# Reshaping a nanobody against a DUF1579 protein

The surface this nanobody covers is a stretch of β-strands and neighbouring loops, rich in methionines and aromatic side chains. It belongs to a DUF1579 domain-containing protein from an unclassified member of the Pseudomonadota.

Target: MKARNILLSLLFSLASVAYSSEKSAPDQKMAEMMKAWQDSATPGPEHAMLKSLVGKWKVTTKSWQSEGAVPEETVGSSTFKSILGGRFVQQDFKGKMMGQSYEGTGMMGYNNVTKKFESTWHDSMSTASMRLEGTFDPTTKVIAETGEYHCPIRKSSQKMRSEFKIIDNNNATFTMYMPDMATGKEFKGMEQVYKRQ

Starting nanobody: QVQLVESGGGLVQAGGTLKLSCAASGSISGFAKIAWYRQAPGKQRELVASITRDGGTKYADSVKGRFTISKDNAENTLYLRMNSLKPEDTAVYYCKASGILFMIYYYYWGQGTQVTVSS

The predicted pose of the binder on its target:
């Protein structure tokens, strides 16, 4: 019937004249809710950007105990894989820190509702879960994230921030900034250079 | 907050033996590395010995063969056994605990214990 092809907004304004109760405001509300759900669940360009990380990487890590310290430099590896229908990328890292084996697992995603990247990290050195969130700047190619962790020494929340830069298909960098233990001033505590294998 | 308290320092004759202890108020098994440092008057603090979570040890060249680092996880205590002590070993000895959280280094220092080696 031709009347059912009229715009839903027009049908609202004409509901008392030509429109059946089946084409009421509740029907339009339901369609809007379904679209919102579908949009929230559907991978997009941000998920494709994260998926570009899939593969194996050589990772060179520099770690500083404090501002101005000589960094420890080690070589490790990461494998990135796309999971959960391309909605997340999981990183499995292996290396050494302070002269002993270190393993970590991270997950990266993009929340279509909040429009933010979300990252988690878990490792072989603690029982804690790190959560970071932030945004991408297409000019710098940097995903800048912030988060908090509960410091086991100070027994208080501490802030940190990170920058993950996808330089090209074979090259990326990650940098983490945190407060210096002595001064409280922000410094670069860790830096990673990723080279695709 | 974890606290580190050193003990066992004192005055000892050259050639003597001393055992330092570093008691932690919390578990030491969670730290990636625990170490002894020392600082003589007018000098920079220097590493003496370290032990990692998995038991790997490292010694300064000046103390190799004379000093032994060990730990007791059940007692939350780090030890330094010092044999064949020399006047050059005279210093304040400090305990340092270091950890890794989310690939970030963190650390804590004890207050120190004086070791004096007389000739």
């Amino acid at each position: 019937m031709k009347a059912r092809n009229i715009l839903l907004s027009l049908l609202f304004s004409l509901a008392s004249v030509a429109y059946s109760s089946e084409k009421s405001a509740p029907d339009q509300k339901m369609a809007e809710m379904m679209k919102a759900w579908q949009d929230s669940a559907t991978p997009g360009p941000e998920h494709a950007m994260l998926k570009s990380l899939v593969g194996k990487w050589k990772v060179t890590t520099k770690s500083w105990q404090s501002e101005g310290a000589v960094p420890e430099e080690t070589v490790g590896s990461s494998t990135f894989k796309s999971i959960l229908g391309g909605r997340f990328v999981q990183q499995d890292f292996k290396g050494k820190m302070m002269g002993q084996s270190y393993e970590g697992t991270g997950m990266m995603g993009y929340n279509n509702v909040t429009k933010k990247f979300e990252s988690t990290w878990h490792d072989s050195m603690s029982t804690a879960s790190m959560r970071l969130e932030g945004t991408f700047d297409p000019t710098t190619k940097v995903i800048a994230e912030t988060g908090e962790y509960h410091c086991p020494i100070r027994k208080s929340s501490q802030k940190m921030r990170s920058e993950f830069k996808i330089i090209d298909n074979n090259n990326a960098t990650f940098t983490m900034y945190m407060p210096d233990m002595a001064t409280g001033k922000e410094f670069k505590g860790m830096e990673q250079v990723y080279k695709r294998q | 907050q974890v606290q580190l308290v050193e003990s066992g320092g004192g005055l000892v004759q050259a050639g003597g033996t001393l055992k330092l202890s570093c008691a932690a108020s919390g578990s030491i098994s969670g730290f990636a590395k625990i170490a002894w440092y020392r600082q003589a008057p007018g000098k920079q603090r220097e590493l003496v010995a370290s032990i990692t979570r998995d038991g790997g040890t490292k010694y300064a060249d000046s103390v190799k063969g004379r000093f032994t680092i060990s730990k007791d996880n059940a007692e939350n205590t780090l030890y330094l056994r010092m044999n064949s002590l020399k006047p050059e070993d005279t210093a304040v000895y400090y305990c340092k605990a270091s950890g890794i959280l989310f690939m970030i280094y963190y650390y804590y220092w004890g207050q120190g214990t004086q070791v004096t080696v007389s000739s």

Nothing here is measured in the lab: structures and outcomes alike come from computer prediction. Each trial changes the parent, the best design so far. Residues are numbered sequentially along each chain, without an antibody numbering scheme.

## Trial 1: R53W and Y107L

The binder's R53, in CDR2, makes a backbone hydrogen bond to target Q100, while Y107, in CDR3, rests on target Q65 and M181. It seems from the prediction that the variant binds far less strongly than the parent. The model cannot place it reliably, so no contacts explain the loss.

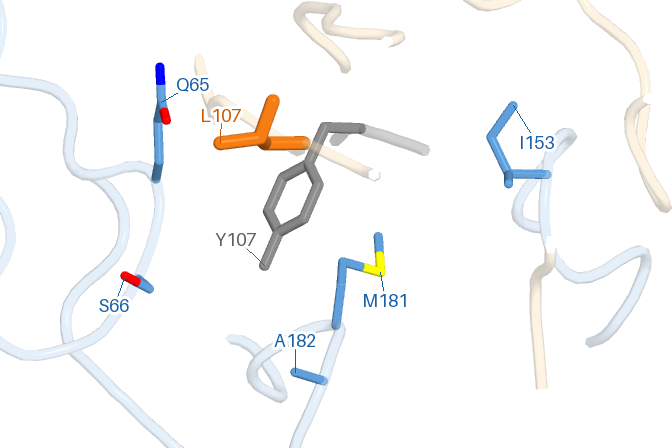
Y107L near target Q65 and M181, with the old side chain gray, the new one orange and target residues blue. Only one of the repeated predictions is pictured each time, with dashes for its possible hydrogen bonds; a bond that most other predictions lack is treated as absent in the text.

## Trial 2: T52H and Y107M

Binder T52 only grazes target M98 and Q100, and Y107 again starts against Q65 and M181. These changes leave a much weaker predicted binder, also without a trustworthy pose. Both trials remove the tyrosine, which suggests its ring matters, though the accompanying changes could be responsible.

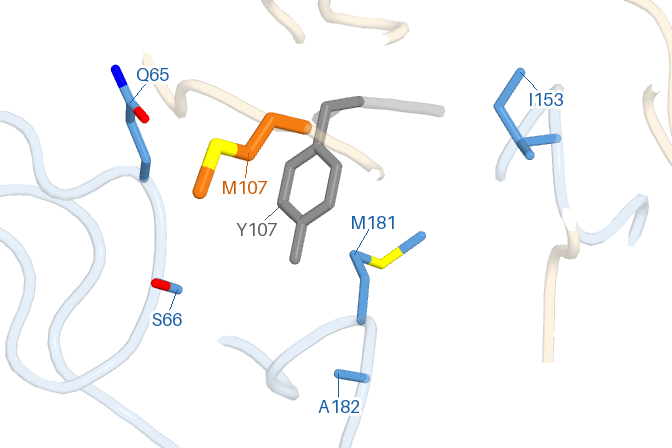
Y107M near target Q65 and M181.

## Trial 3: I104V and Y105I

In CDR3, I104 sits among target M160, M176 and M178. Y105 lies against target S63, Q65, M97 and M98 and hydrogen-bonds to E72. Per the model, the pair probably leaves recognition intact, and the parent stays. Valine loses M160, and isoleucine loses E72 and M97, so those contacts appear dispensable.

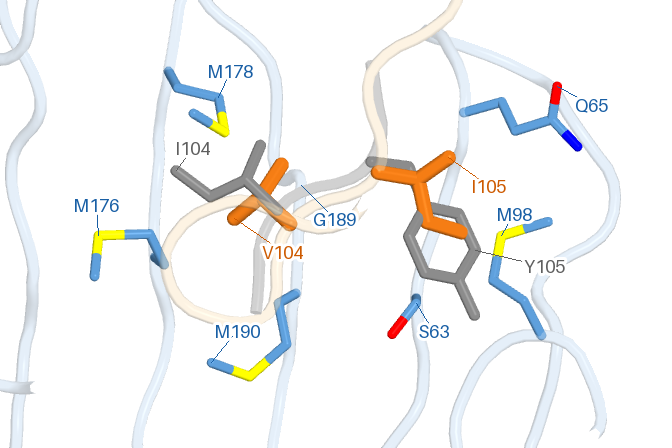
I104V and Y105I with target Q65, M98, M176 and M178.

## Trial 4: Y105I

Here only Y105, the binder's hydrogen-bond partner for target E72, changes. Of the parent and the variant, neither is predicted to bind better, so the parent remains. Isoleucine still meets target S63, Q65 and M98, and that packing apparently suffices. An exposed hydrogen bond often adds little, because water can replace it.

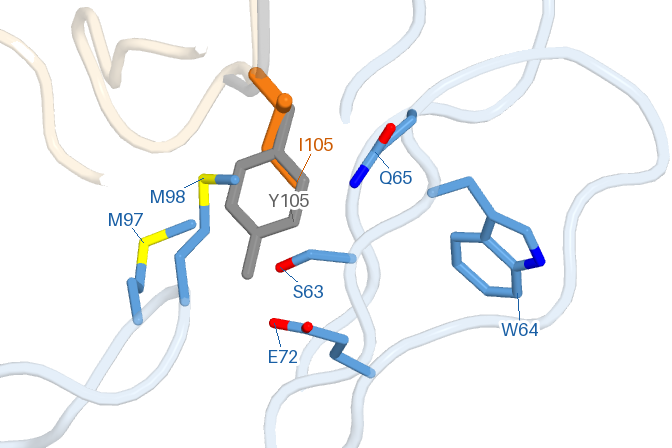
Y105I with target S63, Q65, E72 and M98.

## Trial 5: L101M and F102W

Binder L101 touches target Y149. F102 nestles among target W121, A128, S129, M130 and Y149, its backbone bonded to D123. The variant seems, by prediction, to bind less strongly than the parent. Yet methionine adds target P152, and tryptophan adds M160 and a hydrogen bond to the A128 backbone. The contacts do not explain the decline, though the larger ring may strain its pocket.

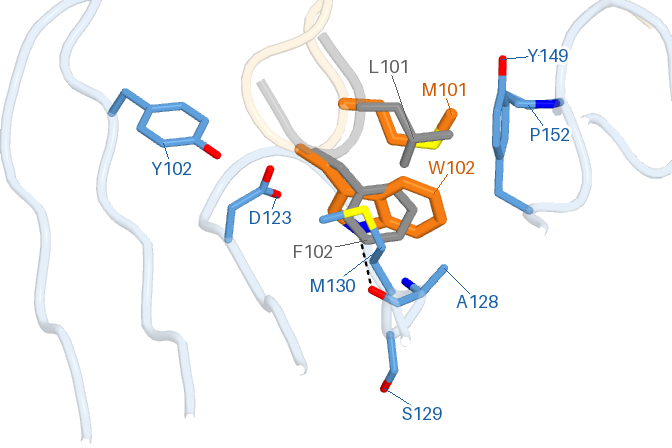
L101M and F102W with target D123, A128, M130 and Y149.

## Trial 6: K33R and L101K

K33, in CDR1, brushes target M98, and L101 leans on target Y149. The changes leave a binder expected to be weaker, with no dependable pose. A charged lysine may suit the aromatic neighbour poorly, but its effect cannot be separated from that of K33R.

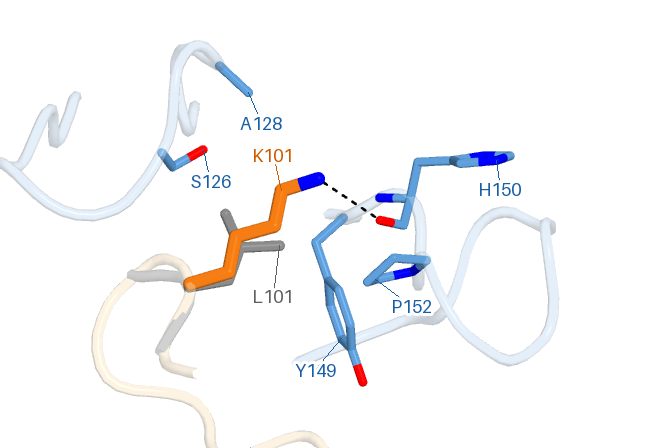
L101K near target Y149 and P152.

## Trial 7: I100L

The binder's I100 fits against target M97, M98, Y102 and M125. Per the model, I100L probably preserves recognition, and the parent is kept. Leucine loses Y102 but holds the methionines, while nearby contacts shift. Their flexible side chains plausibly adapt to either isomer.

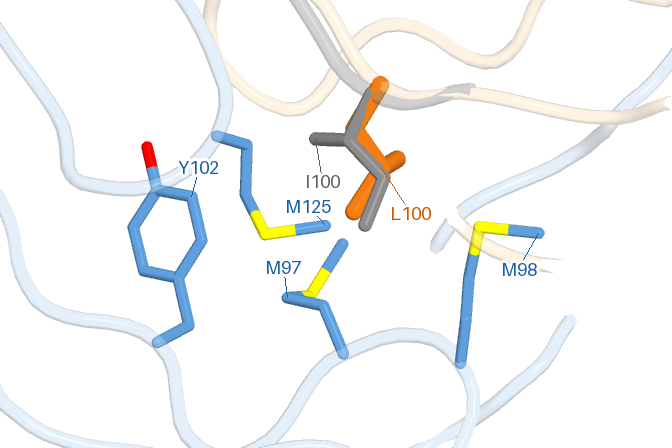
I100L with target M97, M98, Y102 and M125.

## Trial 8: Y106F

Binder Y106 lies on the target loop at P152 and I153. Between parent and variant, the prediction favors neither, so tyrosine stays. Phenylalanine meets target Y149 and M181 instead, suggesting that the hydroxyl is unnecessary and that the ring can trade one hydrophobic surface for another.

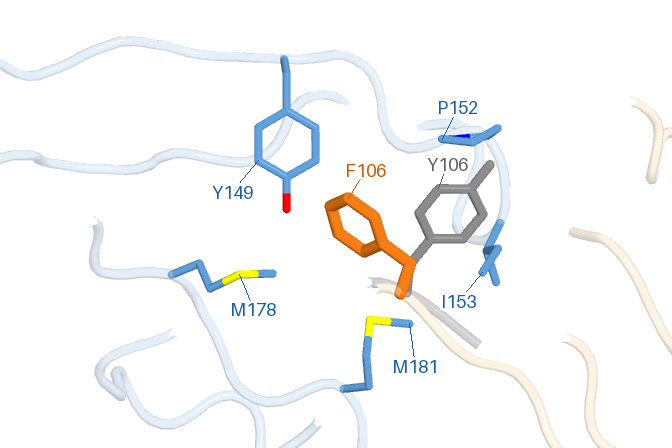
Y106F with target Y149, P152, I153 and M181.

## Trial 9: I104M and Y106L

Binder I104 starts against target M160, M176 and M178, and Y106 against P152 and I153. It seems that the variant has stronger predicted binding, and it becomes the parent. M104 keeps target M176 and M178 and exchanges M160 for Y149, while L106 moves to M181. Flexible aliphatic side chains may fit this methionine-rich patch better, although neither change is tested alone.

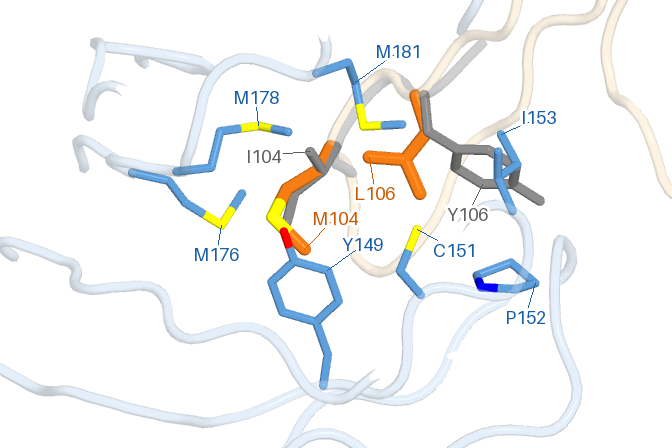
I104M and Y106L with target Y149, M176, M178 and M181.

## Trial 10: I100V and L106P

Binder I100 contacts target M97, M98, Y102 and M125, and the new L106 touches M181. These changes leave a weaker binder in the model. Valine keeps the same partners, whereas proline gives up M181 for I153. Proline also restricts the backbone, so it may distort CDR3, though valine's smaller volume could contribute.

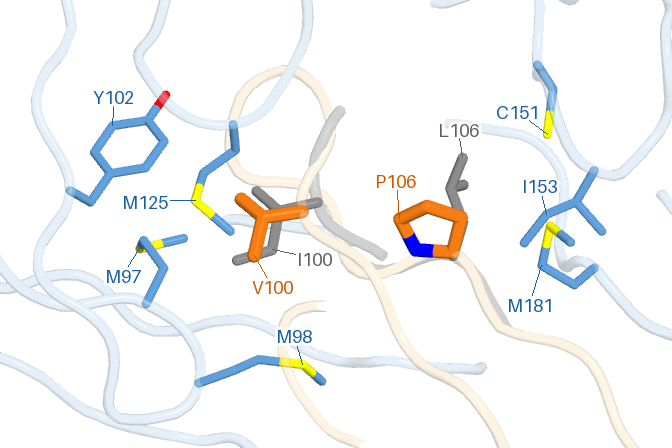
I100V and L106P with target M97, M125, I153 and M181.

## Trial 11: D54W and Y107L

D54, in CDR2, skims target Q100 and S101, while Y107 spans target Q65 and M181. Per the model, the pair probably impairs recognition severely. Tryptophan reaches target Q100 and M125, but leucine loses M181, and the binder's M103 and M104 lose target W121 and Y149 respectively. Y107 may brace the loop, since each replacement accompanies a large drop, but it is never changed alone.

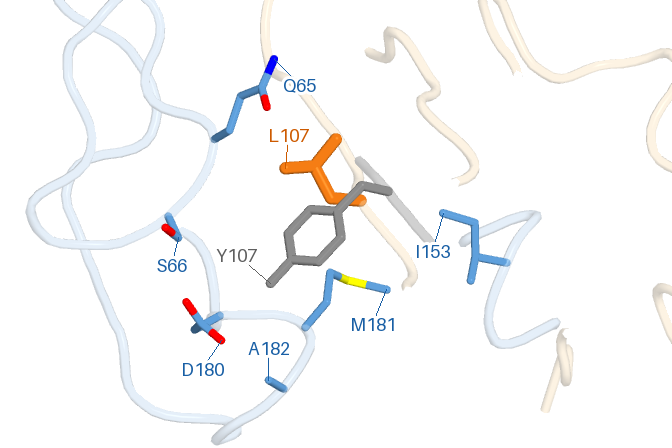
Y107L near target Q65, D180 and M181.

## Trial 12: Y108T

Y108, at the end of CDR3, touches target I153. Of the two designs, the better predicted binder is the variant, which becomes the parent. Threonine retains I153, and the binder's framework residue Q1 now reaches it too. The smaller side chain probably lets the nanobody's N-terminus approach this loop.

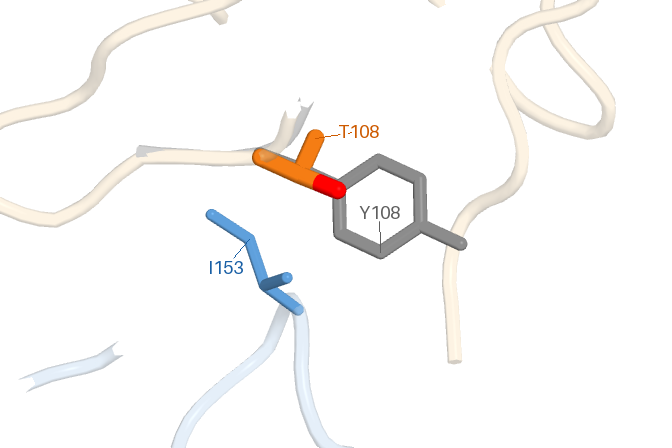
Y108T beside target I153.

## Trial 13: A32V and G99D

A32, in CDR1, touches target M98 and makes a backbone hydrogen bond to Q100. Binder G99 hardly reaches M98. The variant seems to bind more strongly in the prediction, and both changes are carried forward. Valine keeps M98 without the Q100 bond, and aspartate only grazes M98 and P152. Elsewhere, binder V2 gains target I153 and L106 gains C151. The benefit may be indirect, perhaps because replacing glycine steadies CDR3, but neither change is isolated.

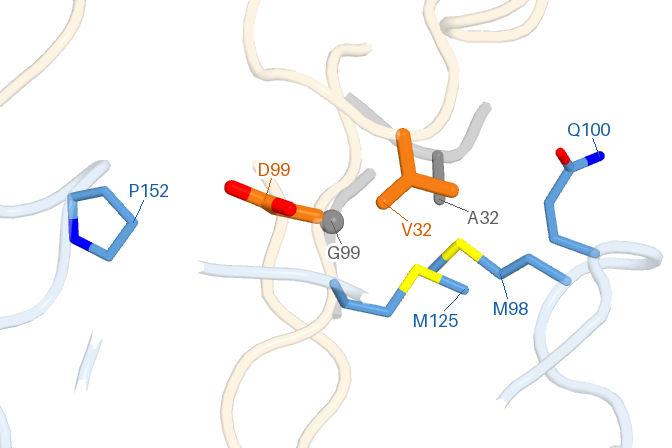
A32V and G99D with target M98, Q100 and P152.

## Trial 14: I100L and L106F

In this parent, I100 meets target M97, M98 and M125, and L106 meets C151, P152 and M181. The changes leave the binder with weaker predicted affinity. L100 trades M98 for Y102, and phenylalanine adds target Y149, I153 and M178. Since I100L was tolerated earlier, the ring is the likelier cause, perhaps through crowding.

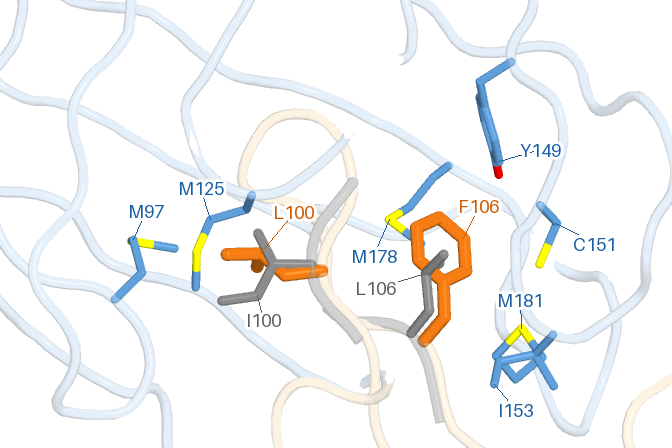
I100L and L106F with target M97, M125, Y149 and M181.

## Trial 15: D99K and L106F

Binder D99 lies just within reach of target M98 and P152, while L106 sits on C151, P152 and M181. Per the model, the pair probably weakens recognition. Lysine settles on P152, phenylalanine adds Y149 and M178, and the binder's I100 loses target M98. The charge reversal may matter, but the repeated decline with L106F suggests leucine fits better despite touching less.

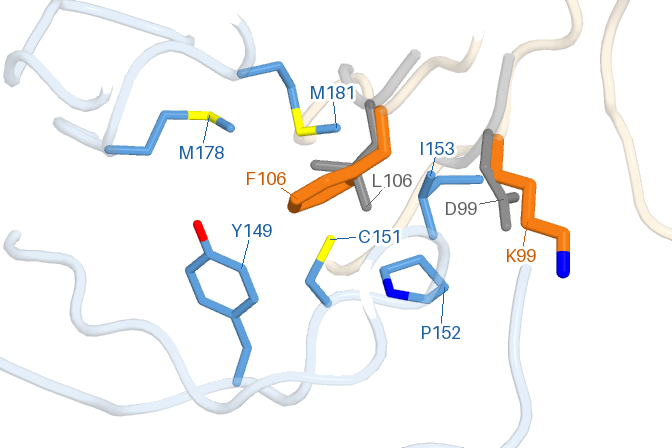
D99K and L106F with target Y149, C151, P152 and M181.

## Trial 16: T52I and S98N

Binder T52 now rests on target Q100, and S98 on target M98. Neither parent nor variant is predicted to be the better binder, so the parent stands. Both contacts persist, and asparagine adds a hydrogen bond to target Q65, a gain possibly offset by L106 losing C151.

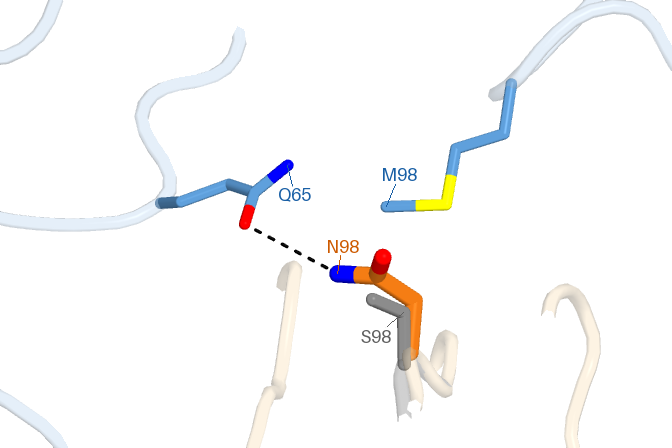
S98N with target Q65 and M98.

## The final design

The best design comes from trial 13 and carries A32V, G99D, I104M, Y106L and Y108T. Its interface is modelled with confidence, and it is predicted to bind far better than the starting nanobody.

Final sequence: QVQLVESGGGLVQAGGTLKLSCAASGSISGFVKIAWYRQAPGKQRELVASITRDGGTKYADSVKGRFTISKDNAENTLYLRMNSLKPEDTAVYYCKASDILFMMYLYTWGQGTQVTVSS

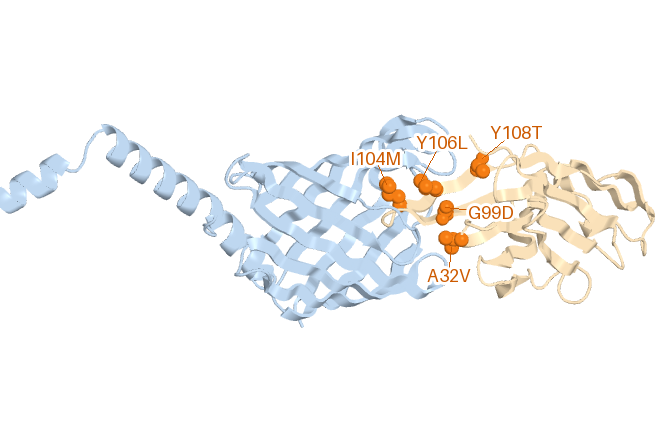
The final complex, with the target pale blue, the binder pale orange and the changed side chains as orange spheres.

## What this target wants

The predictions favor a hydrophobic CDR3, with binder positions 100 to 107 carrying the interface. They support isoleucine or leucine at 100 against target M97 and M125, leucine at 101 against Y149, and phenylalanine at 102 beside W121 and M130. Binder M103, never varied, lies against target F93, Y102 and M190. Methionine at 104 and leucine at 106 are favored together against the target's methionine-rich patch, while 105 accepts tyrosine or isoleucine.

At the edges, the predictions favor keeping Y107 against target Q65 and M181, a small threonine at 108 beside I153, and V32 paired with D99. They caution against replacing Y107, or using lysine at 99 or 101, tryptophan at 102, or proline or phenylalanine in place of L106, although each warning comes from paired changes. Extra contacts alone do not reliably improve predicted binding.